# Shaping a minibinder against tRNA (Adenine57-N1/adenine58-N1)-methyltransferase

The binder covers a surface of this methyltransferase built largely from loops: an arginine-rich edge, a stretch of exposed backbone, and neighboring aromatic and proline side chains. Its first and third helices make most of the contacts. All structures and binding effects described here come from computation rather than measurement.

The target sequence, possibly a single domain: MILLVRGDREFLVEPGAELHTDLGVVHVPEDVEPGQQVESHLGEAFGVRALRGPDLFNHLERTGAPMMPKDIGLLVGHTGVAAGDRVLDAGTGTGVLAAYLGRMGAAVTTFERDPDFADVARENMKLAGVAETVEVRTGDLTEALGDLGGFDVLTLDTEDAPTVVARAPDLLVSGGFVAVYSPFIEAAREVEHTAREAGLGDVETTETIQRRMDFDDRGSRPSTKGVGHTGYLTFARME

The 69-residue starting binder: RRMRPDDYWEFIDFLQDAQYDLIYAYYKGEVKSEDEAFDFLVDMAEDRGIDYDEDDLRDAAEEIHDYFR

Predicted structure:
């Protein structure tokens, strides 16, 4: 997948596809590369741009609110997840986190209990180019725990997170991390308690608040636009 | 009319605080539309005696609604 761009307009397309716009029809070459230009049949030019993580957040099909790049950045920074890691993820949702991790070179197994959401997430993994490294399973992770293990990182965004955290010592390799996203502070408190009860170390709950800045001819100030807070991240580590 | 700089910073601080409650309301399913999100922010601003620009509150509501849509 690549982006076709013109001014503020962005379109997620496959090489070789036909894009229909109000600026005409674009026949995308099979051998298209980032940095090239392509034209519609009306002569309107589009730039070709490589797909990157923020484009996944902006352009994947939504089944709910995806994890924001600010939270993904904190998760990556605090778990050290990298290429070659095995990741167990639950609460796939739109799959933005799973796609980010897959594009970084992690092997991701992700669980989504809603079969319709799981189907959308599978299509999103194809759009992100990670369908071979991110496996979306339809089902409840809590029912599959006995068959799973050897993960470097566990990422959770479900109401059942405490149940999975209690089993994290059986799921993680030595030195592996768990990261839990919680929309509510009291849910985060329960997760933190459960992590300590399970014997996990380095337990920390935090949030990232993002403030965008506006610059115009009259000066500089914080923006009234943007989403600053979304939820809480709890980190813990297997010995 | 344009807000004084001190009033603008007070309004920005209000918006940051209000997002916690509005996002919480979205997660609980108590707010489901942009119009409901706008009304939620207006009610909070009036309860706290915050001077606000209606267009700014509508923009803030739209941004949060789009996150949850």
């Amino acid at each position: 997948m690549i982006l076709l761009v013109r001014g503020d307009r962005e379109f997620l397309v496959e090489p070789g596809a036909e894009l229909h716009t109000d600026l005409g029809v674009v026949h995308v070459p099979e051998d298209v590369e980032p940095g090239q230009q392509v034209e519609s049949h009306l002569g309107e030019a589009f730039g070709v741009r490589a797909l990157r993580g923020p484009d996944l957040f902006n352009h994947l099909e939504r089944t709910g609110a995806p994890m924001m790049p600010k939270d993904i950045g904190l998760l990556v920074g605090h778990t050290g997840v990298a290429a070659g890691d095995r990741v167990l993820d639950a609460g796939t949702g739109t799959g933005v986190l799973a796609a980010y991790l897959g594009r970084m070179g992690a092997a991701v197994t992700t669980f989504e209990r809603d079969p319709d959401f799981a189907d959308v997430a599978r299509e999103n993994m194809k759009l992100a180019g990670v369908a071979e490294t991110v496996e979306v399973r339809t089902g409840d992770l809590t029912e599959a725990l006995g068959d799973l293990g050897g993960f470097d990182v566990l990422t959770l965004d479900t109401e059942d997170a405490p149940t999975v955290v209690a089993r994290a010592p059986d799921l993680l390799v030595s030195g592996g991390f768990v990261a839990v996203y919680s929309p509510f502070i009291e849910a985060a408190r329960e997760v933190e308690h459960t992590a300590r009860e399970a014997g996990l170390g380095d337990v920390e709950t935090t949030e990232t608040i993002q403030r965008r800045m506006d610059f115009d001819d009259r000066g500089s100030r914080p923006s009234t636009k943007g989403v600053g807070h979304t939820g809480y991240l709890t980190f813990a580590r297997m010995e | 009319r344009r807000m004084r700089p001190d009033d603008y910073w007070e309004f920005i601080d209000f918006l940051q605080d209000a997002q916690y409650d509005l996002i919480y309301a979205y997660y609980k399913g108590e707010v489901k539309s942009e119009d409901e999100a706008f009304d939620f922010l207006v009610d909070m601003a009036e309860d706290r005696g915050i001077d606000y620009d209606e267009d700014d509150l509508r923009d803030a509501a739209e941004e949060i609604h789009d996150y949850f849509r």

Every change is to the binder, and each variant is built on and compared with the incumbent, the best design so far.

## Arg2Glu, Tyr20Phe and Phe68Pro

Arg2 lies near target Arg218 and Arg221, Tyr20 hydrogen-bonds to target Glu207, and Phe68 rests on target Ala65. Predicted affinity decreases sharply. No reliable bound arrangement emerges, so contacts cannot explain the loss, although proline may disturb the end of helix 3.

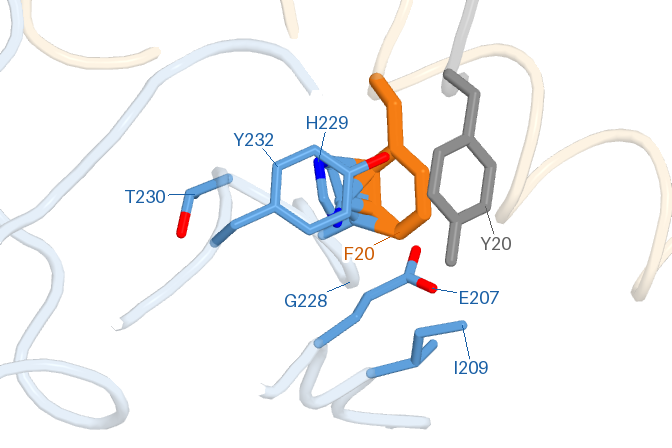
Tyr20Phe near target Glu207 and His229, with the old side chain gray, the new one orange and target residues blue. Dashes in these pictures mark polar contacts in a single prediction; the description keeps to bonds found in a majority of the models.

## Gln16Glu, Tyr20Val and Ala60Lys

In helix 1, Gln16 hydrogen-bonds to target Arg211, and Tyr20 contacts target Glu207 and His229. Ala60, in helix 3, grazes target Thr224. The variant is predicted to bind more tightly and becomes the incumbent.

Glu16 forms a salt bridge with Arg211, Val20 keeps only the His229 contact, and Lys60 hydrogen-bonds to the backbone of target Thr224 and Gly226. Charge pairing and a long donor reaching exposed carbonyls are plausible gains, though their contributions cannot be separated.

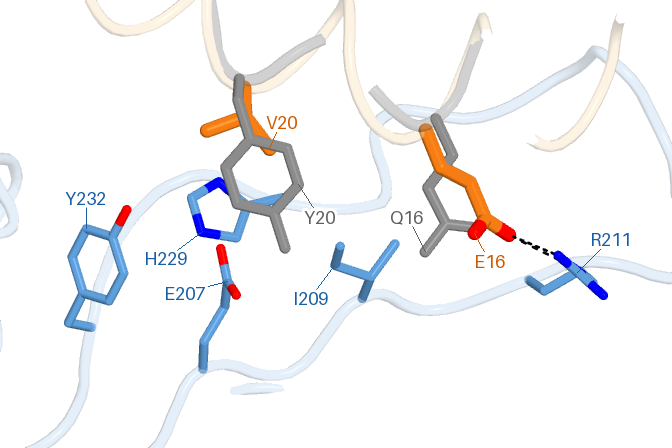
Tyr20Val and Gln16Glu with target Glu207, Ile209, Arg211 and His229.

## Tyr8Ile, Lys60Ser and Tyr67Ile

Tyr8 lies along target Arg221, Pro222 and Thr224, Lys60 bonds to the loop backbone, and Tyr67 covers target Ala65, Met68 and Thr230. This combination scores below the incumbent.

Ile8 retains only Arg221 packing, Ser60 loses steady contact, and Ile67 packs against target Val227 instead. The shorter side chains probably cannot reach the same hydrogen-bond partners.

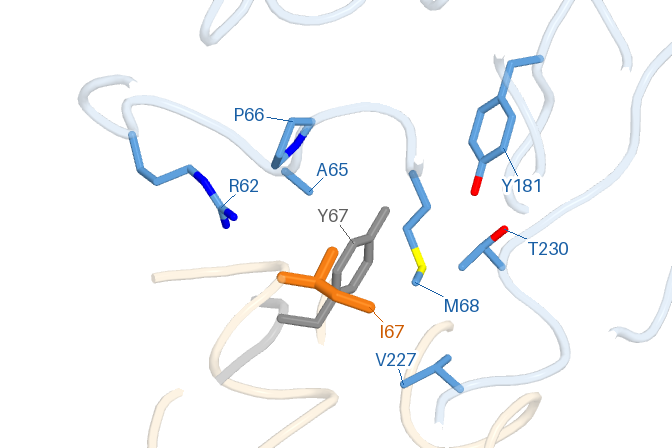
Tyr67Ile among target Ala65, Pro66, Met68 and Val227.

## Ile23Gln, Tyr27Phe and Lys28Trp

Ile23 touches target Thr230, Tyr27 bonds to that residue's backbone while lying on target Pro183 and Phe184, and Lys28 also meets Phe184. Together the changes are predicted to impair binding severely.

Gln23 gains backbone hydrogen bonds, Phe27 keeps its packing without the hydroxyl, and Trp28 finds no lasting partner. A polar amide may suit position 23 poorly, but no single cause is isolated.

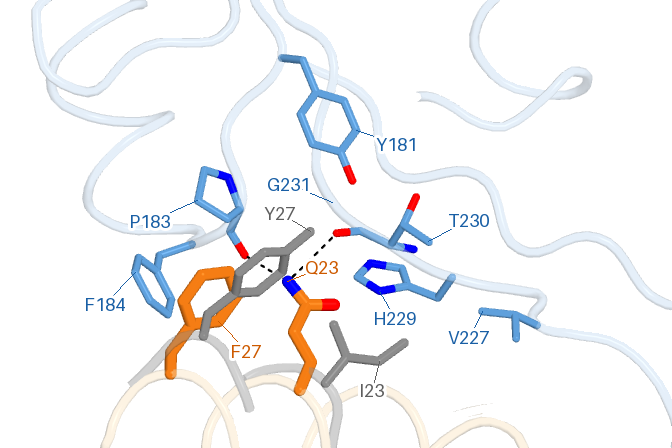
Ile23Gln and Tyr27Phe beside target Pro183, Phe184 and Thr230.

## Gln19Ile, Tyr27Gln and Tyr67Arg

Gln19 hydrogen-bonds to the backbone of target Gly228 and His229, while Tyr27 and Tyr67 cover the patches around target Phe184 and Met68. The variant is far inferior by the score, and its placement on the target is uncertain. Removing a backbone-binding amide and both rings may simply strip away too much.

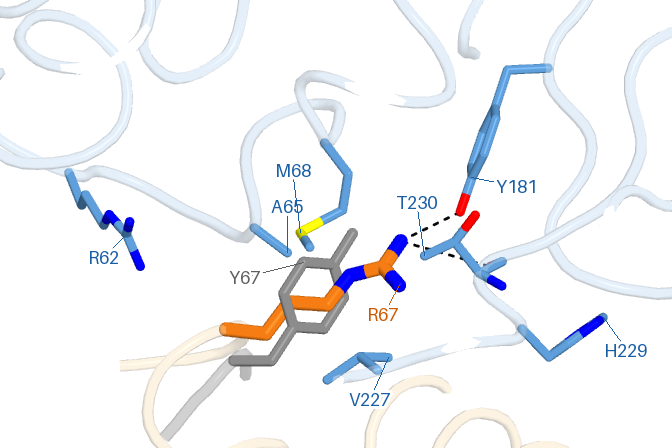
Tyr67Arg near target Arg62, Ala65 and Met68.

## Arg1Lys, Glu16Leu and Asp66Gly

Arg1 sits near the like charge of target Arg221, Glu16 pairs with target Arg211, and Asp66 brushes target Arg62. Predicted affinity decreases greatly.

Leu16 touches target Ile209 but cannot form the salt bridge, Lys1 has no stable contact, and Gly66 remains peripheral. Binder Gln19 also loses its His229 contacts. The missing charge pair is a likely cost, and glycine may loosen helix 3.

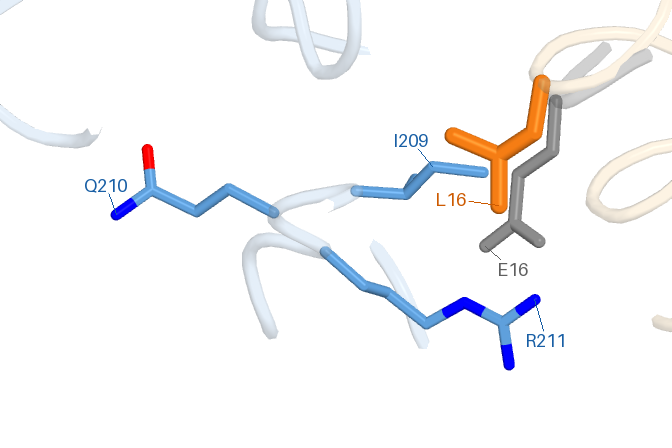
Glu16Leu beside target Ile209 and Arg211.

## Ile23Phe and Glu63Asp

Ile23 contacts target Thr230, and Glu63 lies against target Lys225 and Gly226, bonding to the latter's backbone. The pair is predicted to improve binding and is carried forward.

Phe23 spreads across target Val227, His229 and Thr230, while Asp63 keeps the Gly226 bond. Binder Tyr24 gains hydrogen bonds to target Tyr232 and the Ile185 backbone. The ring probably fills this space better, though Asp63 may contribute too.

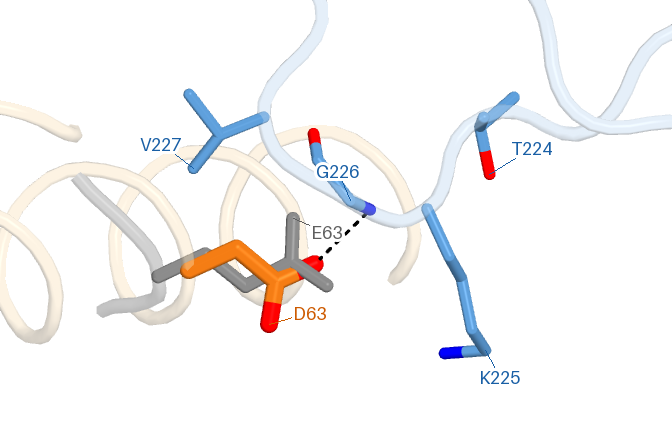
Glu63Asp beside target Lys225 and Gly226.

## Phe23Met, Asp56Glu and Asp63Asn

Phe23 spans target Val227, His229 and Thr230, Asp56 touches target Thr224, and Asp63 bonds to target Gly226. The model predicts that this variant binds more weakly.

Met23 misses Val227 and Asn63 loses the backbone bond. Glu56 gains a salt bridge to target Arg221, but binder Asp59 loses one to target Lys225. The losses apparently outweigh the new charge pair.

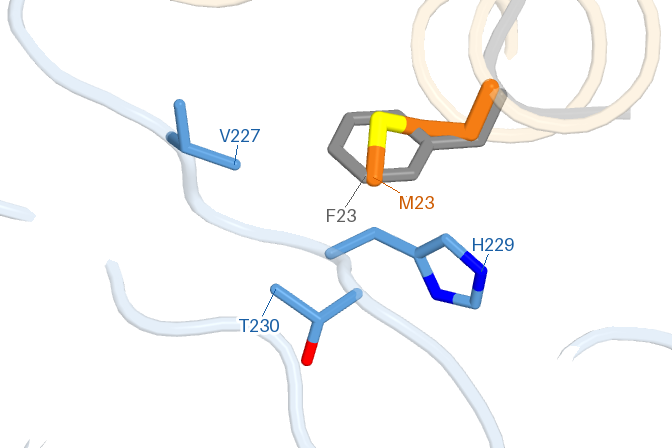
Phe23Met with target Val227, His229 and Thr230.

## Val20Tyr, Asp63Glu and Ile64His

Val20 rests on target His229, Asp63 holds the target Gly226 backbone, and Ile64 only skims target Val227. The result scores far below the incumbent.

Tyr20 and Glu63 recover their earlier contacts and His64 meets Val227, but binder Phe23 loses Val227 and binder Asp13 loses its salt bridge to target Arg211. Tyr20 might crowd Phe23, although the contacts do not account for so large a drop.

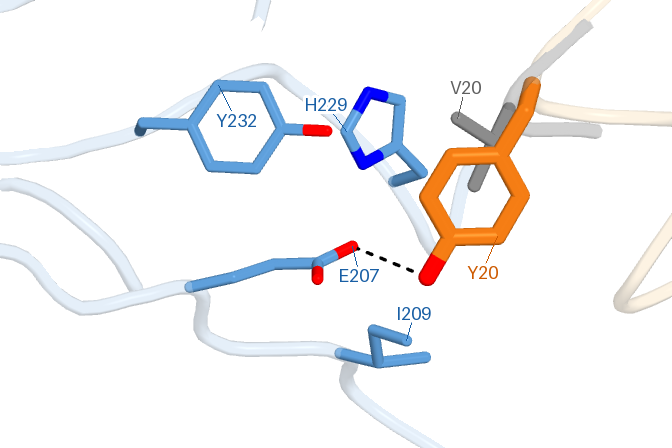
Val20Tyr among target Glu207, Ile209 and His229.

## Tyr8Met, Tyr24Phe and Ile64Tyr

Tyr8 bonds to the backbone of target Pro222, Tyr24 to target Ile185 and Tyr232, and Ile64 sits just within reach of target Val227. These changes are predicted to impair binding heavily, and no dependable complex is modelled. Lost hydrogen bonding at position 8 or added bulk at 64 could be responsible, but neither can be checked.

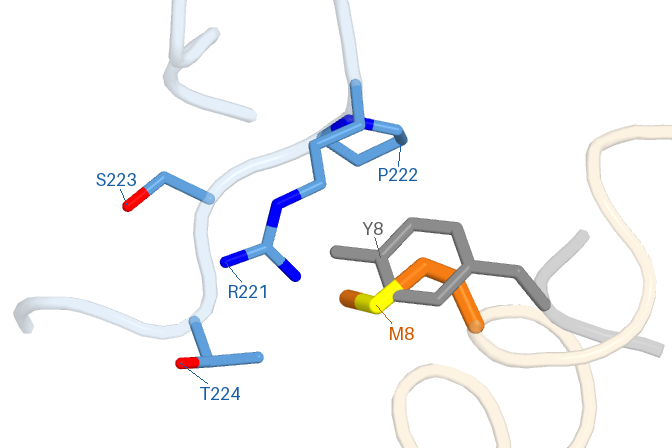
Tyr8Met beside target Arg221, Pro222 and Thr224.

## Tyr8Gln and Glu16Pro

Tyr8 lines target Arg221, Pro222 and Thr224, and Glu16 pairs with target Arg211. Here predicted affinity decreases steeply.

Gln8 makes only a hydrogen bond to Arg221, and Pro16 touches target Ile209 with no salt bridge. Binder Tyr24, Tyr27 and Lys28 lose contacts farther along, as might happen if proline distorts helix 1.

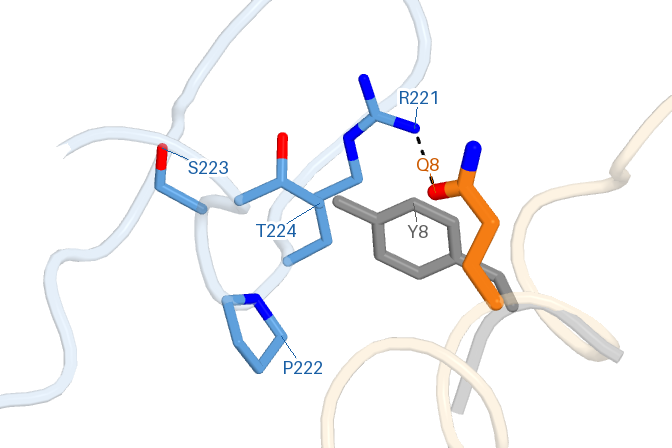
Tyr8Gln with target Arg221, Pro222 and Thr224.

## Val20Leu, Tyr24Ile and Arg69Leu

Val20 contacts target His229, Tyr24 reaches target Phe184, Ile185 and Tyr232, and Arg69 hardly meets target Arg62. By the score, this variant is much inferior.

Leu20 keeps His229, Ile24 keeps only Phe184, and Leu69 stays marginal. Between the changed helix positions, binder Phe23 loses target Val227 and His229, which suggests that its new neighbors disturb its seating.

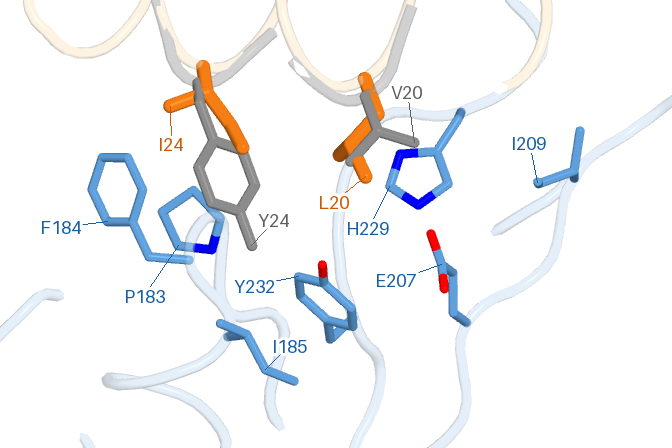
Tyr24Ile and Val20Leu near target Phe184, His229 and Tyr232.

## Arg2Lys, Trp9Lys and Ile64His

Arg2 lies near target Arg218, Trp9 leans on target Pro222, and Ile64 makes slight contact with target Val227. The variant is superior by the score and takes over as incumbent.

Lys2 packs against Arg218 despite their like charges, Lys9 has no steady partner, and His64 settles on Val227. Binder Tyr67 regains a bond to the target Pro66 backbone, while Gln19, Phe23 and Tyr24 each give up some contact. The gain has no clear structural explanation. His64 also appeared in a much poorer variant, so its effect is either context-dependent or masked by accompanying changes.

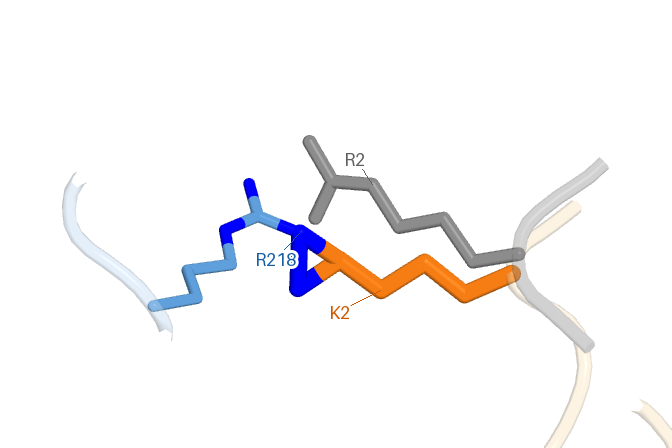
Arg2Lys beside target Arg218.

## Lys2Arg, Glu16Ser and Lys60His

Lys2 touches target Arg218, Glu16 pairs with target Arg211, and Lys60 bonds to the backbone of target Thr224 and Gly226. Weaker binding is predicted.

His60 preserves those bonds, and Arg2 gains a salt bridge to target Asp216 while approaching the positive target Arg221. Ser16 loses the Arg211 pairing, a likely cost given that leucine and proline here also accompanied declines.

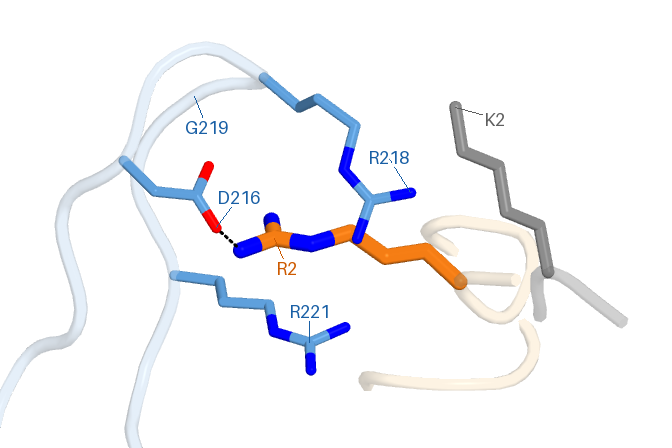
Lys2Arg among target Asp216, Arg218 and Arg221.

## Tyr8His and Tyr24Glu

Tyr8 packs against target Arg221 and Thr224 and bonds to the Pro222 backbone, while Tyr24 now touches only target Phe184. Predicted affinity is essentially unchanged, and the incumbent stays.

His8 keeps the Pro222 bond and adds one to Arg221, and Glu24 still meets Phe184. A hydrogen-bonding ring seems sufficient at position 8, and position 24 apparently does not require an aromatic side chain.

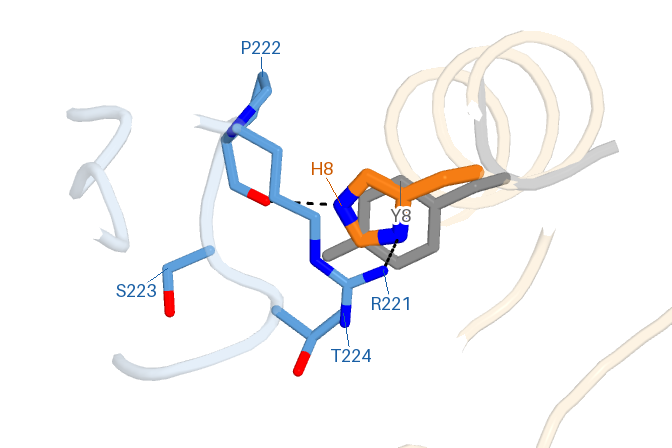
Tyr8His with target Arg221, Pro222 and Thr224.

## What this target wants from a binder

The best design carries Arg2Lys, Trp9Lys, Gln16Glu, Tyr20Val, Ile23Phe, Ala60Lys, Glu63Asp and Ile64His. It scores far above the start, with a confidently predicted interface.

Its sequence: RKMRPDDYKEFIDFLEDAQVDLFYAYYKGEVKSEDEAFDFLVDMAEDRGIDYDEDDLRDKAEDHHDYFR

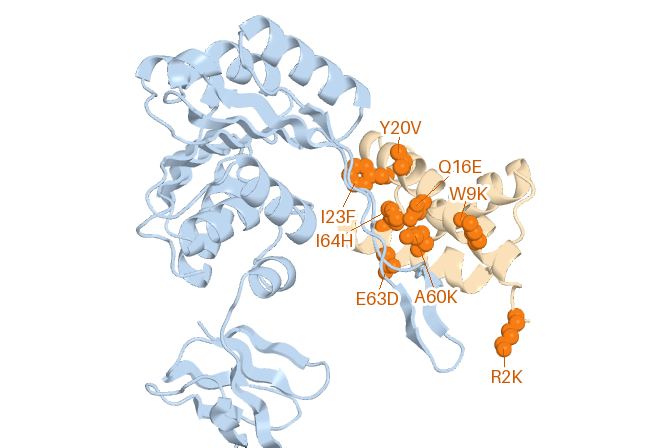
The final complex, with the target pale blue, the binder pale orange and side chains that differ from the start as orange spheres.

Because the changes came in groups, individual preferences remain inferences. Along helix 1, the predictions favor a hydrogen-bonding ring at position 8 for the target Pro222 backbone, and glutamate at 16 for target Arg211. Binder Phe11, Ile12 and Leu15, never varied, provide nonpolar packing around target Thr224. Gln19 supplies an amide for the target Gly228 backbone, a compact Val20 and aromatic Phe23 cover target His229, and Tyr27 lies over target Pro183 and Phe184.

Along helix 3, they favor a long donor at 60 and a short carboxylate at 63 for the backbone of target Thr224 and Gly226. His64 fits against target Val227, and Tyr67 combines packing on target Ala65 and Met68 with a bond to the Pro66 backbone.

The predictions argue against proline or glycine within the helices, larger residues at 20, losing the charge at 16, and giving up the rings at 8, 23, 27 or 67. An extra salt bridge or hydrogen bond does not appear to compensate for disturbing these contacts.